Side-chain changes in a nanobody directed at an integrase DNA-binding domain

The starting design was a 119-residue nanobody (VHH), modelled against an integrase DNA-binding domain-containing protein from Xanthomonadaceae. All structures and effects described here were predicted computationally, and none was measured. Residues are numbered sequentially along each chain, not by an antibody scheme.

Target sequence: MLTDTKLRSLKPRASVYRMADCTGLAIEVRPTGSKQWRCRYRFAGKANMAALGEYPSMSLQQARAERDRLRALLKGG

Starting design: QVQLVESGGGLVQPGGSLRLSCAASGFTVLFYSMYWVRQAPGKGPEWLSHMFSFTNYVKYTDSVKGRFTISRDNAKNTLYLQMNSLKPDDTAVYYCVAVDETYGPREYWGQGTQVTVSS

Here is the predicted structure of the unmutated complex.
Amino acid sequence: MLTDTKLRSLKPRASVYRMADCTGLAIEVRPTGSKQWRCRYRFAGKANMAALGEYPSMSLQQARAERDRLRALLKGG
Amino acid sequence: QVQLVESGGGLVQPGGSLRLSCAASGFTVLFYSMYWVRQAPGKGPEWLSHMFSFTNYVKYTDSVKGRFTISRDNAKNTLYLQMNSLKPDDTAVYYCVAVDETYGPREYWGQGTQVTVSS
């Protein structure tokens, strides 16, 4: 699981990498230093990946809320 | 099969406004990262705004922040760029770009629409 301390500590590398939170949510760290929220989900029987927002303007709490909203929409959808 | 068609460009005086539209087919804009990108003559592409997938989270480059507004109409499968307080420096071809994040970044570009800001 991610924490704000962990998120602030993540440094860019030569290539893009991701660190998982839970329930399909992850933070993607790009070589530029950008940190983007990603969420894996399933739709119409296929695996997909969403880009929800950017840390820190979208906080960990907000990203988890958006993941939950995405999952609820797909379940109702 | 993926298609993006921009419209709404034209000639406008400084201080004026325009609304660009990007009609999409072959995919659902809600689930893609959508961008507006412009290219002025003799310059490289400038990525102006990002409408993140699924959410209402948006990001702007500093040069247009407060003047331009990106929005999405899911019922019409259309992306918009509202451009206010236009300046001659905003003269460029404006492109709608969709990015598929699922299998690594894959960019789909529209044909572009010309915006000219001149007296």
């Amino acid at each position: 699981m991610l924490t704000d301390t962990k998120l602030r500590s993540l440094k860019p590398r030569a290539s893009v990498y991701r660190m998982a939170d839970c329930t399909g949510l992850a933070i993607e760290v790009r070589p530029t230093g950008s940190k983007q929220w990603r969420c894996r989900y399933r739709f119409a029987g296929k695996a997909n990946m969403a880009a929800l927002g950017e840390y820190p303007s979208m906080s960990l709490q907000q990203a988890r809320a958006e993941r939950d909203r995405l999952r609820a929409l797909l379940k109702g959808g | 099969q993926v298609q993006l068609v921009e419209s709404g460009g034209g000639l406008v005086q400084p201080g004026g406004s325009l609304r660009l539209s990007c009609a999409a087919s072959g995919f659902t804009v809600l689930f893609y990262s959508m961008y507006w990108v412009r290219q002025a003559p003799g310059k490289g592409p400038e990525w102006l705004s990002h409408m993140f997938s699924f959410t209402n989270y948006v990001k702007y480059t500093d040069s247009v922040k407060g003047r331009f507004t990106i929005s999405r109409d899911n019922a019409k499968n259309t992306l918009y760029l509202q451009m206010n307080s236009l300046k001659p420096d905003d003269t460029a071809v404006y492109y709608c770009v969709a990015v598929d994040e699922t299998y690594g970044p894959r960019e789909y570009w529209g044909q572009g629409t010309q915006v000219t800001v001149s007296s």

The nanobody engaged mainly through CDR2. Its Phe52 and Ser53 lay along the target strand from Ala51 to Gly53, while its Phe54 and Thr55 reached a neighbouring helix. Binder Tyr57 and Lys59 met the loop after the strand, and in CDR3, Glu101 and Thr102 contacted target Arg38 and Asn48, respectively. Each variant was compared with the baseline, the best design up to that point.

The CDR1 mutation S33D was predicted to weaken binding. Ser33 had only grazed target Ala51, and with aspartate no reliable pose emerged. The short carboxylate may have been shielded from water without reaching a charged partner.

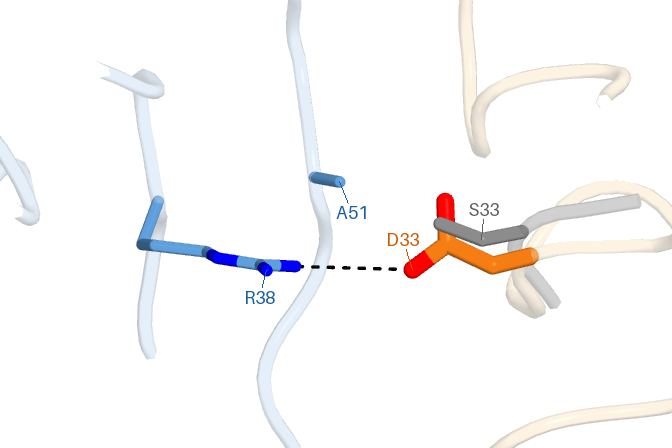
S33D near target Arg38 and Ala51, with the old side chain gray, the new one orange and target residues blue. Only one of the repeated predictions is pictured each time, with dashes for its possible hydrogen bonds; the discussion ignores those that don't recur across predictions.

Y57F, in CDR2, was expected to enhance affinity and became the baseline. Phenylalanine kept the tyrosine's packing against target Gly53, Glu54, Ser57 and Met58 but gave up its hydrogen bond to Ser57. That bond perhaps did not repay the cost of stripping water from the hydroxyl.

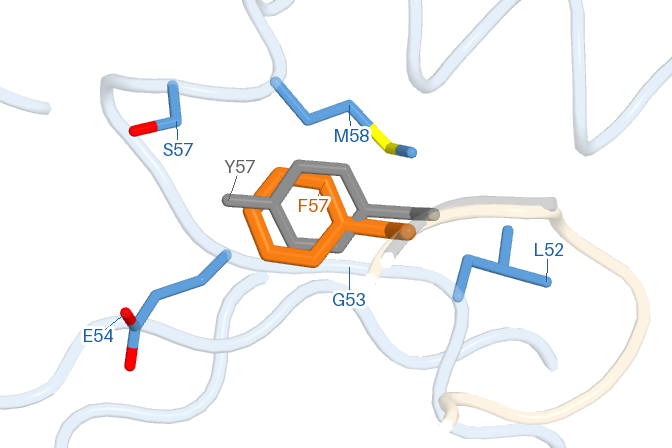
Y57F beside target Gly53, Glu54, Ser57 and Met58.

With T102N in CDR3, predicted binding was essentially unchanged, and threonine was retained. Asparagine still rested against target Asn48 and added hydrogen bonds to it and to the Met49 backbone. Such bonds may merely replace those made with water.

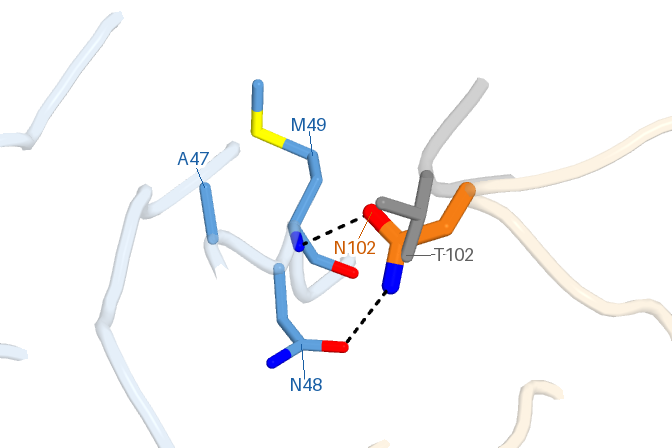
T102N with target Ala47, Asn48 and Met49.

Together, F52Q and S53K were predicted to weaken binding greatly. In the baseline, Phe52 covered target Gln36, Ala51, Leu52 and Gly53, and Ser53 hydrogen-bonded to the Ala51 backbone. The variant could not be placed with confidence, and either change might have been responsible.

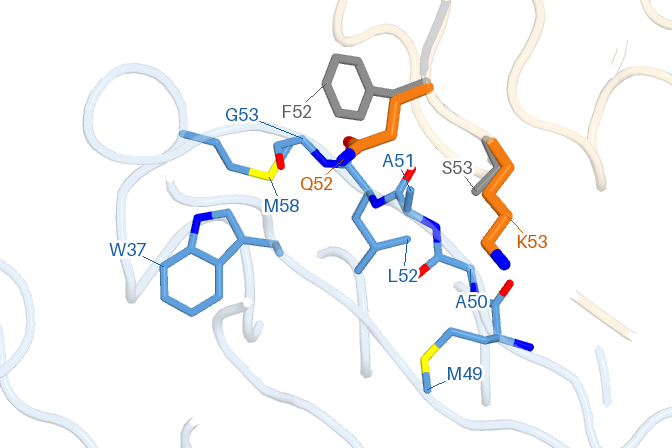
F52Q and S53K laid onto the baseline pose, near target Ala51, Leu52 and Gly53.

E101Y was far inferior by the score. Glu101 had formed a salt bridge with target Arg38, despite lying near the like-charged Glu28. Tyrosine gave no dependable pose, plausibly because a bulky neutral ring cannot replace that charge pairing.

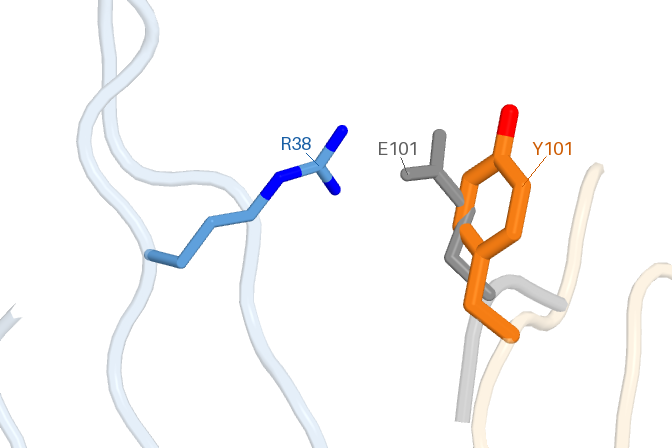
E101Y laid onto the baseline pose, beside target Arg38.

F52Q alone was expected to reduce affinity sharply, so this mutation sufficed to unsettle the modelled complex. A flexible, polar amide probably could not cover the target strand around Gly53 as the flat ring had.

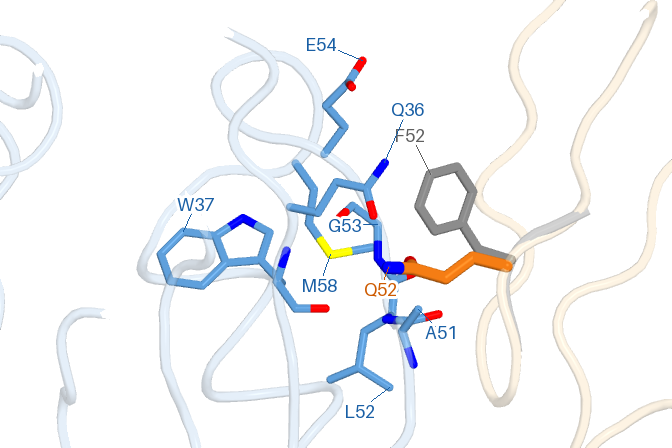
F52Q laid onto the baseline pose, near target Gln36 and Ala51 to Gly53.

Predicted binding was improved by F54W, which was carried forward. Phenylalanine had packed against target Leu52, Arg69 and Leu70. Tryptophan kept the Leu70 contact, made a backbone hydrogen bond with Arg69, and both packed against and hydrogen-bonded to target Tyr41. The larger indole, with its NH donor, seemed to suit this largely hydrophobic site between sheet and helix.

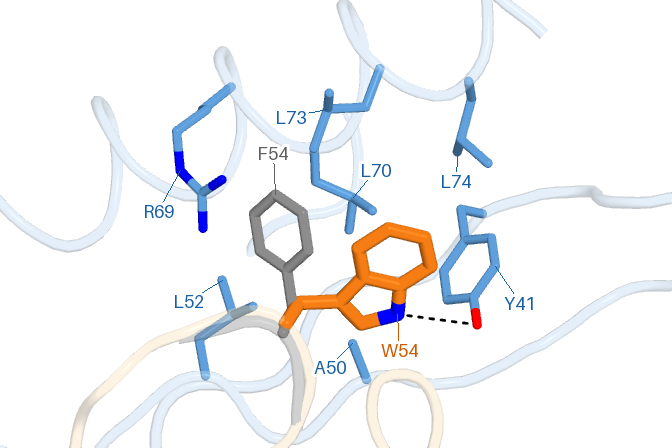
F54W among target Tyr41, Leu52, Arg69 and Leu70.

Combining S53W with K59N greatly reduced predicted binding and left no convincing pose. The pair put a large ring where Ser53 had met the target backbone and removed the salt bridge from Lys59 to target Glu54. Crowding, loss of charge or both could have been the cause.

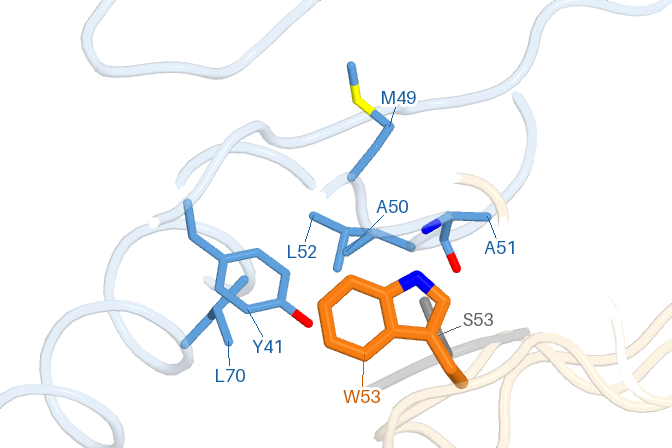
S53W laid onto the baseline pose, near target Ala50, Ala51 and Leu52.

The variant carrying F31Y and F52H was far inferior by the score, and its position on the target was uncertain. Phe31 in CDR1 had packed against target Phe43, and Phe52 against the strand. Both replacements stayed aromatic but added polarity to these contacts; their separate effects were not resolved.

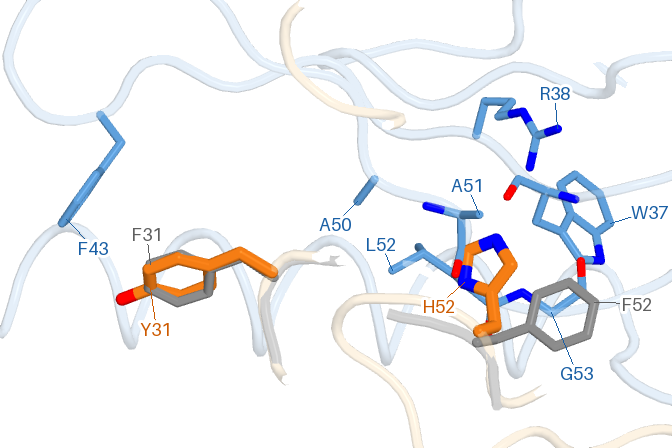
F52H and F31Y laid onto the baseline pose, with target Phe43 and Ala51 to Gly53.

S53A was predicted to weaken binding severely. Ser53 had held the backbone of target Ala51 through both its main chain and its side chain. Alanine removed only the hydroxyl, yet no secure pose remained, suggesting that the side-chain hydrogen bond helped fix CDR2 against the strand.

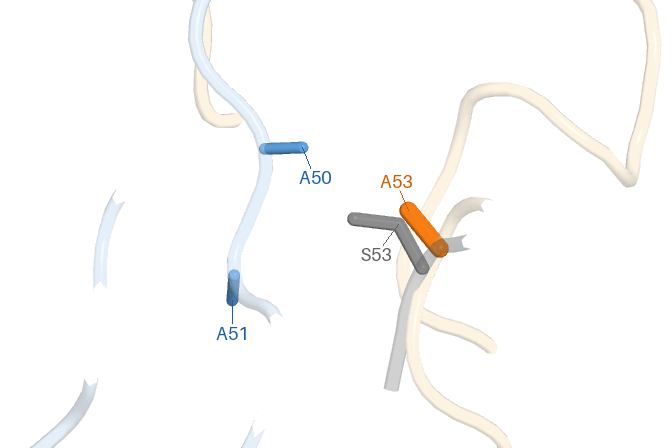
S53A beside target Ala50 and Ala51.

A large loss of affinity was expected from F52V, which yielded no reliable pose. Valine is hydrophobic but short and branched, and probably could not span the surface from target Gln36 to Gly53.

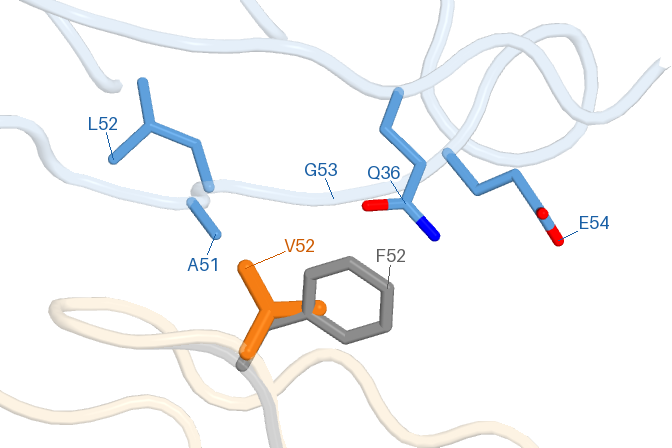
F52V laid onto the baseline pose, near target Gln36, Ala51 and Gly53.

S33E and Y103N together were predicted to strengthen binding, and both entered the baseline. Glu33 packed against target Ala51 and formed a salt bridge with Arg38, which its extra methylene may have let it reach where aspartate could not. In CDR3, Tyr103 had only brushed target Lys46 and Ala47, and asparagine made no persistent contact. The salt bridge was an attractive explanation, but neither mutation was examined alone.

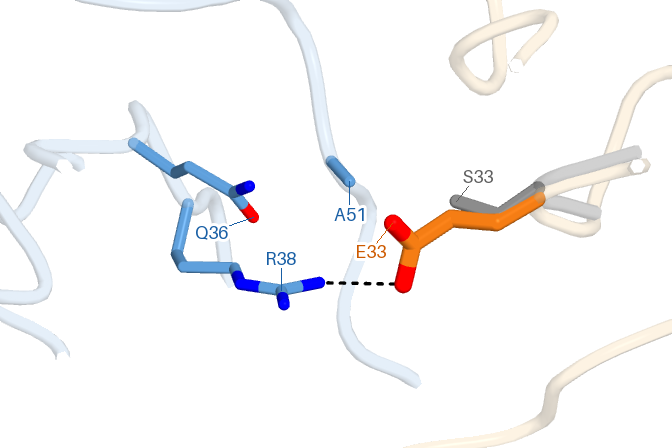
S33E with target Gln36, Arg38 and Ala51.

F52M greatly reduced predicted binding. Methionine is nonpolar and longer than valine, yet it too gave no trustworthy pose. Packing over the target strand therefore appeared to require the shape of the ring as well as hydrophobicity.

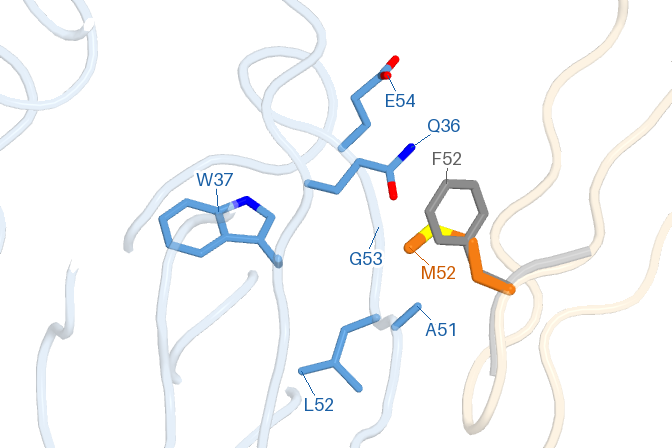
F52M laid onto the baseline pose, near target Gln36 and Ala51 to Gly53.

The pair F52K and F57A was expected to reduce affinity markedly, and the complex could not be confidently modelled. Both rings flanking target Gly53 were removed, one for a charged chain and the other for a methyl group. Given the earlier results at binder position 52, this said little about alanine at 57.

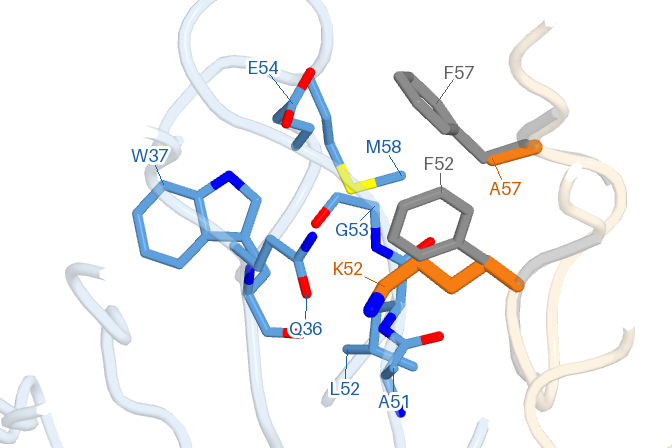
F52K and F57A laid onto the baseline pose, around target Gly53, Glu54 and Met58.

K59E was predicted to weaken binding drastically, leaving no well-defined pose. Lys59 had packed against target Glu54 and paired with its charge, so the reversal presumably turned attraction into repulsion.

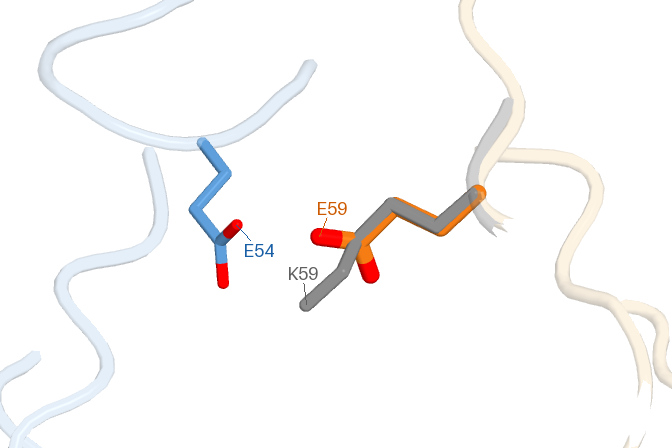
K59E laid onto the baseline pose, beside target Glu54.

W54I was far inferior by the score. In this baseline, Trp54 hydrogen-bonded to target Tyr41 and packed against Tyr41, Ala50, Leu70, Leu73 and Leu74. Isoleucine packed only against Leu52 and Leu70, with a backbone hydrogen bond to Arg69, and apparently underfilled the site. Elsewhere, binder Thr55 gained contact with target Met58, while Phe31 lost target Phe43.

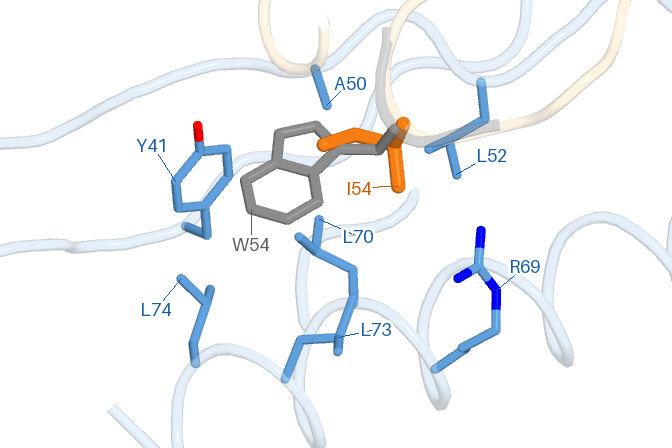
W54I among target Tyr41, Leu52, Leu70, Leu73 and Leu74.

The best design overall carried S33E, F54W, Y57F and Y103N. It had a confidently modelled interface, and its predicted binding was far better than that of the starting design. Its Glu33 paired with target Arg38, while Glu101 now paired with target Arg30.

Final design: QVQLVESGGGLVQPGGSLRLSCAASGFTVLFYEMYWVRQAPGKGPEWLSHMFSWTNFVKYTDSVKGRFTISRDNAKNTLYLQMNSLKPDDTAVYYCVAVDETNGPREYWGQGTQVTVSS

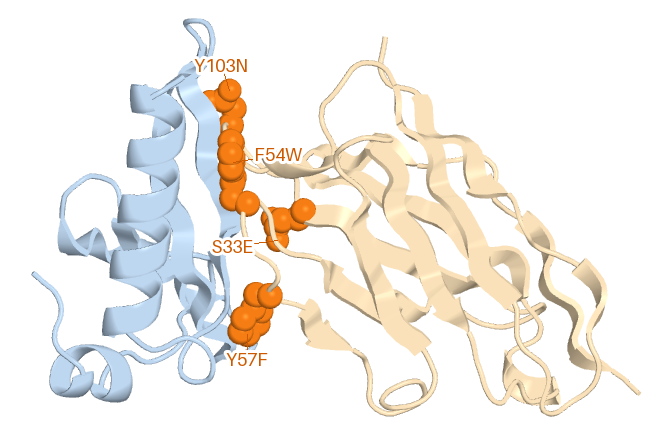
The final complex, with the target pale blue, the binder pale orange and the side chains that differ from the start as orange spheres.

For this target, the predictions favored an interface centred on CDR2: phenylalanine at binder position 52 over the strand, serine at 53 bonded to the target's Ala51 backbone, tryptophan at 54 between target Tyr41 and the helix leucines, and phenylalanine at 57 against the loop. Around this core they favored complementary charges, with Lys59 facing target Glu54 and glutamates at 101 and, less certainly, 33 facing the target's arginines. Binder Phe31 and Thr55 added contacts, though neither was varied alone, and the extra hydrogen bonds of asparagine at 102 brought no predicted gain. The changes to avoid were replacing the ring at 52, removing the hydroxyl at 53, using a smaller aliphatic residue at 54, placing aspartate at 33, reversing the charge at 59 and exchanging the acid at 101 for tyrosine.